Editing a nanobody against a DUF4402 domain-containing protein

A tryptophan at the very end of the target chain was the standout residue of this site, surrounded by nanobody side chains in the starting model. The target was a DUF4402 domain-containing protein from Pseudomonadota. All structures and binding effects here were computed, not measured.

Target sequence: MKSVVVALIALFTLHLAYNASSATTADISTHNSDQFYDINMEILVSGEITSKPRIILKVGGSGSIELSSDEDNYLIAVQTGSPQIESGEVLVPTSFDFTYETQGEAGKINTRMNLPLGQTVYLGSKTNMDGDVQLNASINVIAEAPKW

Starting nanobody: EVQLVESGGGLVEAGGSLRLSCVASGLTSSISPMAWFRQVPGQEREFVSHIRLGDGSTYYADSVKGRFTISRDNAKNAMYLQMNELKPDDTAVYYCAARITSYEGGEPTAIVEFWGQGTQVTVSS

The two are predicted to dock like this:
């Protein structure tokens, strides 16, 4: 996290200029329904990243995905609000509801917070018999979903 | 959790062939597209090829056109990459990737993206 919005934006815009999520503060403050949040998550088990899901949502939108295999069920639900500007920093209201069941053991990580842009943030963890499950996320604003 | 599991990597002489497989599990929705990427340590991950569920359309990076063929078994949520005429420059960790897109009124509203752990391909000269 950094107060890059005012003093460092002029210098760091070149480092992030190719990424729509690094748009100027003016672009972000004029957000509309055509912009998207690019949300990158990390799921860790016993300190090791096992999955890096990416969810791209319209600004202020929500989405979820249910994942299942022979012995595992996972649900990731994300809700977002409009960007807020506080002291020159863009913050995004978010709600993360991560529910999992693996080999008969269930757990949840539910977190509501205002996320700064471009920083990976710890969202929570839950102790399981086979090791801790942890969720981290970062969020950025982009003009459109990346093509492959 | 969605899991993408790659297999079929290994060591091969230049001019040889390998077939990579990627099996997706844990999904309750259709996956489209599925893709292959590759990465050499210290370099950015490079797009190789993708395939879409509906029309089965394919796309290839210029560096692999004519040598690589992507295909899919929709019943098994599996994707394959046939790599022919391999060159030392094809040496990399190959990653399987997949997307699930939600639409509202024909416009994307949410995209979920998944990646495998990678399989090493080494092409000796």
């Amino acid at each position: 996290m950094k107060s890059v919005v005012v003093a460092l934006i002029a210098l760091f815009t070149l480092h992030l200029a190719y990424n729509a999520s690094s748009a100027t503060t003016a672009d972000i403050s004029t957000h509309n329904s055509d912009q998207f949040y690019d949300i990158n998550m990390e799921i860790l088990v016993s300190g090791e990243i096992t999955s890096k899901p990416r969810i791209i949502l319209k600004v202020g939108g929500s989405g979820s995905i249910e994942l299942s295999s022979d012995e595992d069920n996972y649900l990731i639900a994300v809700q977002t609000g409009s960007p807020q500007i506080e002291s020159g920093e863009v913050l995004v209201p978010t709600s993360f509801d991560f529910t999992y069941e693996t080999q008969g053991e269930a757990g949840k990580i539910n977190t509501r917070m205002n996320l700064p842009l471009g920083q990976t943030v710890y969202l929570g963890s839950k102790t399981n018999m086979d090791g801790d499950v942890q969720l981290n996320a970062s969020i950025n604003v982009i003009a459109e979903a990346p093509k492959w | 959790e969605v899991q993408l599991v790659e297999s079929g990597g290994g060591l091969v002489e230049a001019g040889g062939s390998l077939r990579l497989s990627c099996v997706a599990s844990g999904l309750t929705s259709s996956i489209s597209p599925m893709a292959w990427f590759r990465q050499v340590p210290g370099q950015e991950r490079e797009f190789v090829s993708h395939i879409r569920l509906g029309d089965g359309s394919t796309y290839y990076a210029d560096s692999v056109k004519g040598r690589f063929t992507i295909s899919r078994d929709n019943a098994k949520n599996a994707m394959y990459l046939q790599m022919n005429e391999l060159k030392p420059d094809d040496t990399a960790v190959y990653y399987c990737a997949a997307r699930i897109t939600s639409y509202e009124g024909g416009e994307p509203t949410a995209i979920v993206e998944f990646w495998g752990q990678g399989t090493q391909v080494t092409v000796s000269s």

Numbering is sequential along each chain, with no antibody scheme. Initially, binder P33, A35, F37, F47, A97 and R99 enclosed target W148, while CDR3 paired with the target strand from R54 to K58. Each variant was compared with the parent sequence, meaning the best design up to that point.

The first variant was H50F in CDR2, where the histidine had only grazed target W148. The predicted effect was a looser hold, and the edit was dropped. No reliable pose emerged, so the contacts could not explain the loss.

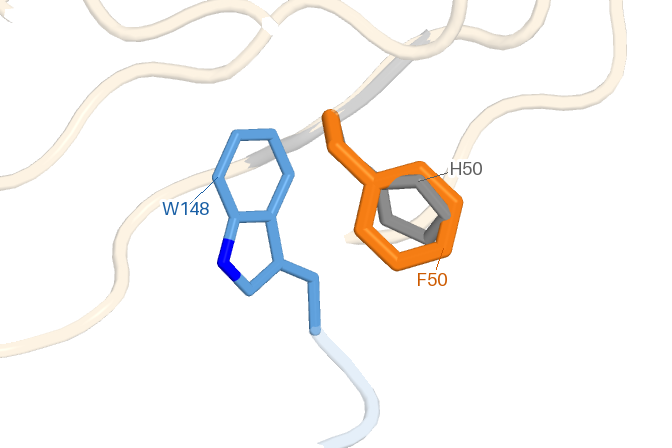
H50F laid onto the parent's pose near target W148, with the old side chain gray, the new one orange and target residues blue. Only one of the repeated predictions is pictured each time, with dashes for its possible hydrogen bonds; the description keeps to bonds found in a majority of the models.

Next came S102N, A110I and V112I in CDR3. S102 had no steady partner, A110 brushed target I56 and L57, and V112 rested on target I55 and I65. Predicted binding went up against the parent sequence, and all three edits were kept. N102 hydrogen-bonded to the target's S64 backbone, I110 reached target I55, L57, G63, I65 and V78, and I112 added target I76. The pose shifted, pairing binder T28 with target S68 but breaking binder T109's backbone bond to target K58. Extra hydrophobic burial and hydrogen bonding may both have helped.

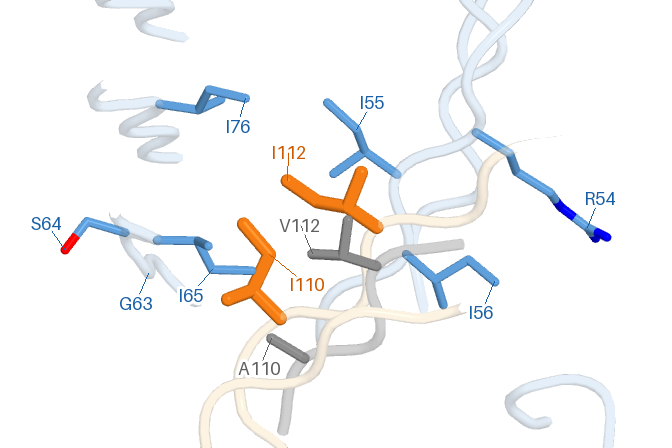
A110I and V112I among target I55, I56, G63, I65 and I76.

S29T, R99N, N102S and E113R followed. S29 had skimmed target E66 to S68, R99 and N102 bonded to the backbones of target P146 and S64 respectively, and E113 formed a salt bridge and backbone bond with target R54. R99 and E113 also flanked target W148. With these edits in place, computed binding fell sharply, and no dependable pose remained. Putting a positive charge opposite R54 was a likely contributor, though it was not tested alone.

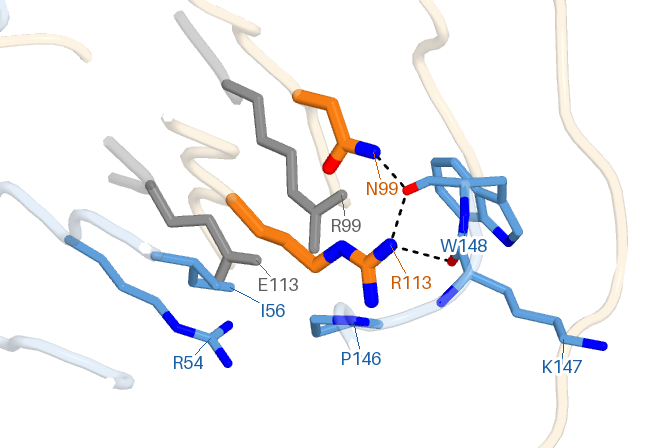
E113R and R99N near target R54, P146 and W148.

T109P replaced a CDR3 threonine in light contact with target L57, K58 and S62. Under this edit, modelled binding was worse, so the parent sequence stayed. Proline made similarly faint contacts, but the pose moved, separating binder L27, I110 and I112 from target L67, V78 and I76 respectively. Its rigid ring may have suited this version of the loop poorly.

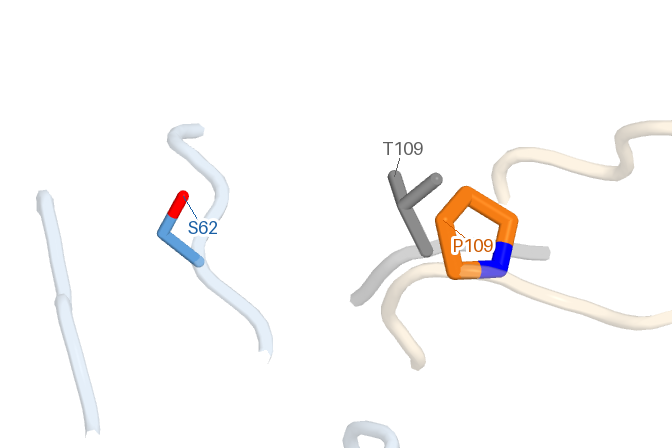
T109P beside target S62.

N102D altered the CDR3 asparagine that bonded to the target's S64 backbone. With it installed, the nanobody was predicted to be an inferior binder. Aspartate found no steady partner, and the shifted pose lost CDR1 contacts with target L67 and S68. A plausible reason is that asparagine's side chain can donate a hydrogen bond to a backbone carbonyl, whereas charged aspartate's cannot.

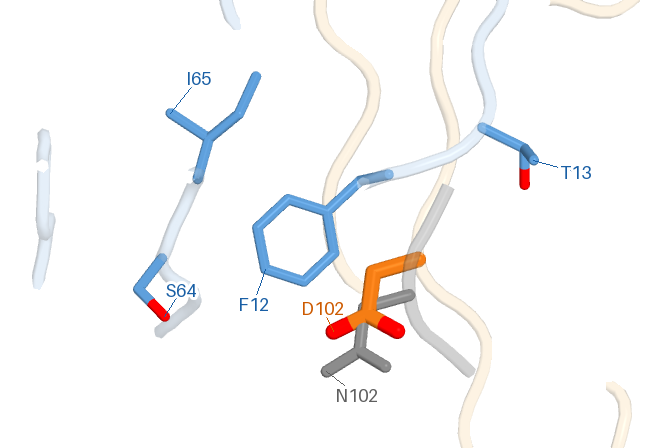
N102D with target F12, T13, S64 and I65.

Another variant combined T28S, P33I, T109P and I110A. In CDR1, T28 had bonded to target S68 and P33 lay against target W148. In CDR3, T109 made only glancing contacts, while I110 sat among target I55, L57, I65 and V78. The predicted hold was far tighter, and this became the parent sequence. I33 still met W148, but S28 had no steady contact, and P109 and A110 scarcely reached the target. The binder settled differently, bringing its P108 onto target K58 and its F114 onto target L67. Since the edited positions lost contacts overall, the gain may have come from that repositioning. T109P had hurt alone, so its cost was either outweighed or dependent on its neighbours.

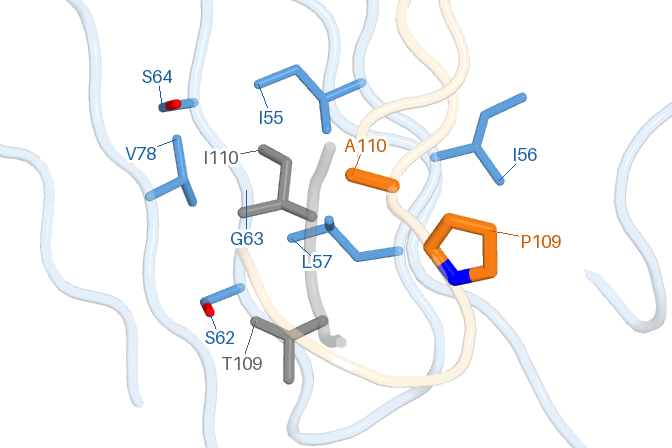
I110A and T109P near target I55, I56, L57, G63 and V78.

G26L gave a side chain to a CDR1 glycine that had just brushed target S68. Computed binding was up relative to the parent sequence, and the edit was carried forward. L26 leaned on target L67, and binder L27 gained contacts with target S68 and S69. Covering one leucine with another probably buried hydrophobic surface and helped seat the loop.

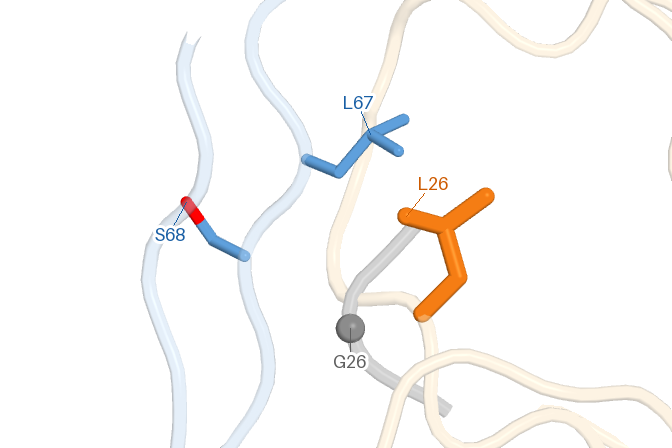
G26L beside target L67 and S68.

A97K, P108S and E113L all lay in CDR3. A97 had touched target W148, P108 rested on target F36 and K58, and E113 held target R54 and W148. With these in place, predicted binding dropped steeply. There was no trustworthy pose to inspect, but leucine cannot form the salt bridge, and lysine may have crowded the tryptophan.

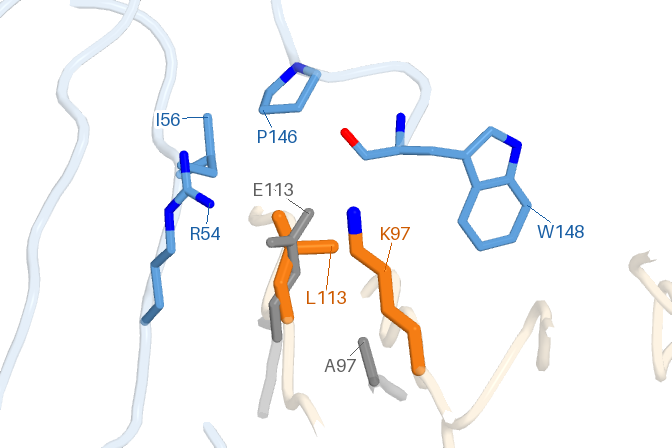
E113L and A97K near target R54, P146 and W148.

L26V, I111V and F114K came next. L26 had covered target L67, I111 paired with target I56, and F114 in CDR3 lay against target P53 and L67. Under these edits, modelled binding was much worse, and the pose was unresolved. A charge on that hydrophobic patch was one suspect, although the two smaller valines could also have weakened packing.

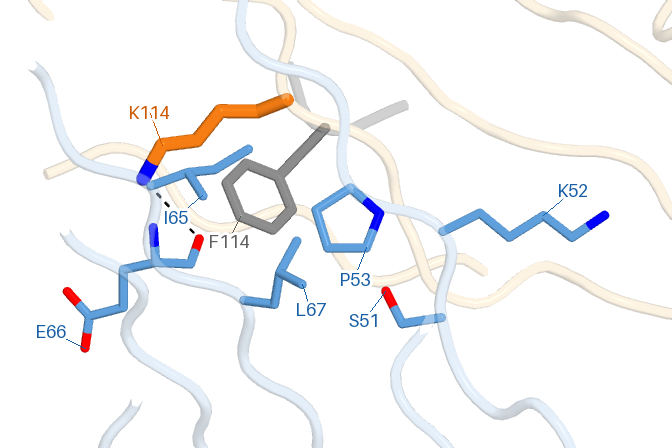
F114K near target K52, P53, I65 and L67.

I112R exchanged the CDR3 isoleucine seated on target I55 and I65. With arginine installed, the design was expected to be a markedly inferior binder. R112 still touched both residues, but the pose shifted. Binder E1 and V2 lost hydrogen bonds to target S69, T50 and S51, while binder Q3 and W115 gained backbone bonds to target T50 and K52. A long, charged side chain probably fitted this nonpolar spot only by displacing the binder.

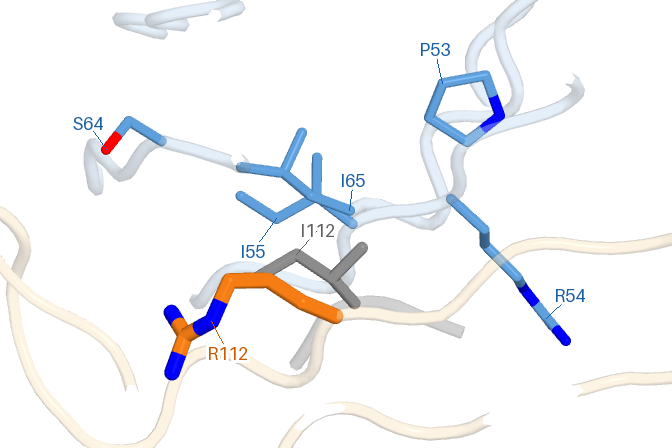
I112R with target R54, I55 and I65.

L27I, N102Y, A110F and E113D were tried together. L27 had lain along target S68 to D70, N102 bonded to target S64, A110 skimmed target I56, L57, S62 and G63, and E113 bridged to target R54. The computed hold was far looser. I27 and D113 kept their backbone bonds, but I27 lost its packing and the shorter aspartate lost the salt bridge. Y102 made no hydrogen bond. F110 gained packing around target I55 and L57, while the binder's N-terminus lost hydrogen bonds. Any of these losses could have mattered.

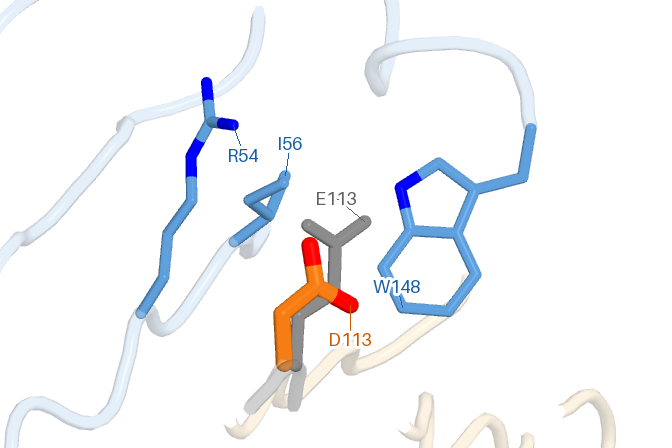
E113D near target R54, I56 and W148.

L26G, I33L, N102S and A110Y changed residues that had touched target L67, W148, S64 and, faintly, the L57 region respectively. Predicted binding was far down against the parent sequence. L33 kept W148 and G26 paired with target S68, but S102 had no steady partner. Y110 pressed on target I55, L57 and G63 and bonded to S64. The pose moved, and the loss of hydrogen bonds from binder V2, Q3 and L27 may have outweighed those additions.

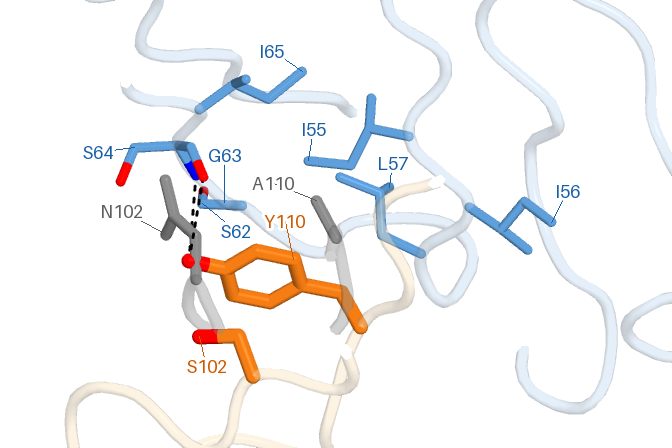
A110Y and N102S among target I55, L57, G63 and S64.

A110L alone enlarged that same CDR3 alanine, which had hovered by target I56, L57, S62 and G63. With leucine in place, modelled binding fell a long way. L110 packed against target I55, L57, G63 and S64, yet the pose shifted, and binder E1 and V2 lost bonds to target S69, D72 and T50. Bulk here probably levered the binder out of position. Isoleucine had been part of an earlier gain, but with other edits and in a different pose.

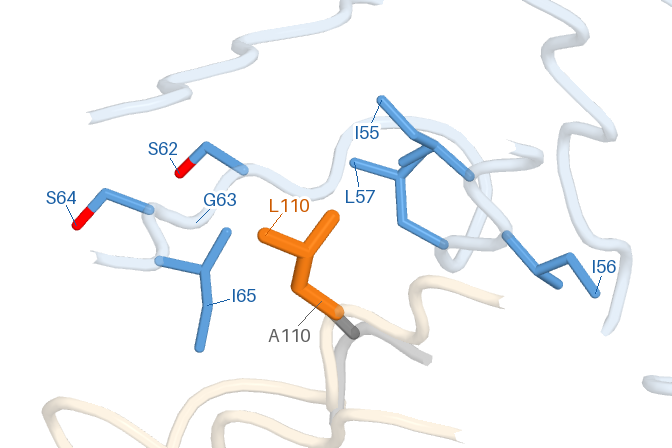
A110L among target I55, L57, G63 and S64.

A35V, A110S and F114V replaced a CDR1 alanine against target W148, the alanine near target L57, and the phenylalanine on target P53 and L67. Under these edits, predicted binding was much worse, with no credible pose. Valine may have been too large beside the tryptophan or too small to replace the aromatic ring, and serine's role remained unclear.

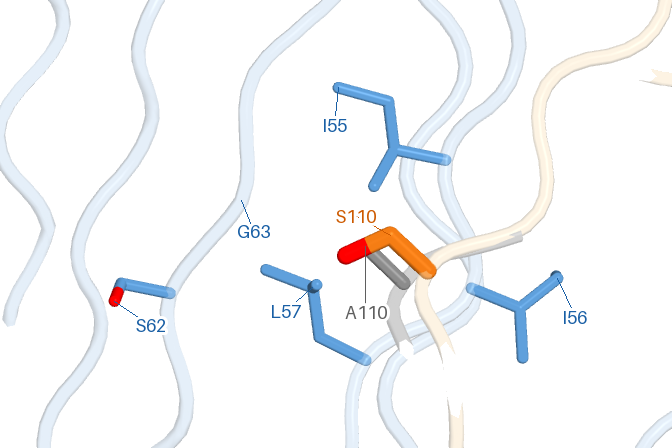
A110S near target I56, L57, S62 and G63.

S30G, I100P and I112Y involved a CDR1 serine with no steady contact and two CDR3 isoleucines, I100 on target I65 and I112 on target I55 and I65. With these installed, the nanobody was predicted to be a far inferior binder and could not be placed reliably. Proline may have distorted the loop, or tyrosine overfilled the space.

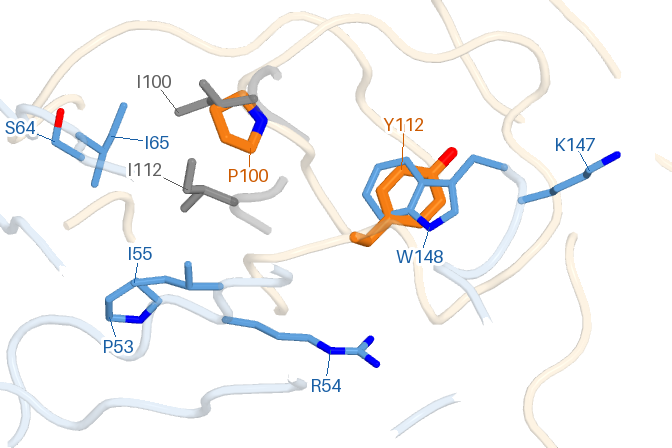
I112Y and I100P laid onto the parent's pose near target R54, I55, I65 and W148.

The best design overall was the G26L variant, which carried G26L, T28S, P33I, S102N, T109P and V112I relative to the start. It was predicted to bind far better than the starting nanobody, with a confidently modelled interface.

Final sequence: EVQLVESGGGLVEAGGSLRLSCVASLLSSSISIMAWFRQVPGQEREFVSHIRLGDGSTYYADSVKGRFTISRDNAKNAMYLQMNELKPDDTAVYYCAARITNYEGGEPPAIIEFWGQGTQVTVSS

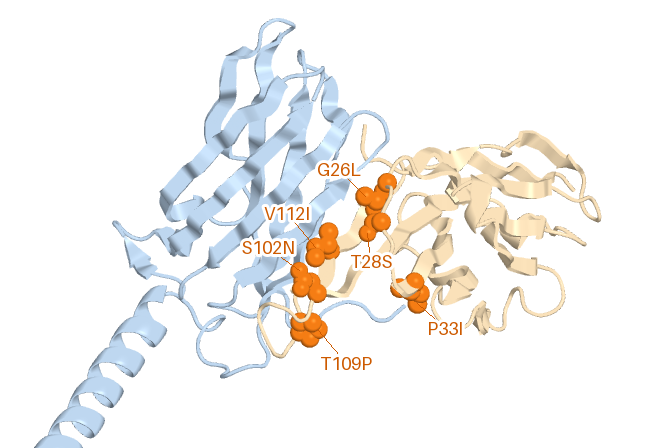
The final complex, with the target pale blue, the binder pale orange and side chains that differ from the start as orange spheres.

The predictions favored a binder that enclosed target W148 with I33, F37, F47, R99 and W115, kept small alanines at 35 and 97, and offered H50 to its backbone. CDR3 paired with the target strand through I111 and E113, with glutamate long enough to bridge to target R54, while N102 bonded to target S64. Target I55, I65 and L67 were best covered by hydrophobic side chains: leucine at binder position 26, isoleucine at 100 and 112, and phenylalanine at 114.

Single edits argued against phenylalanine at 50, aspartate at 102, arginine at 112 and leucine at 110. Combined edits suggested, less directly, leaving E113, F114 and the alanines beside the tryptophan alone. In the final pose, the predictions favored alanine at 110, since the bulky replacements all gained local packing while costing hydrogen bonds at the binder's N-terminus.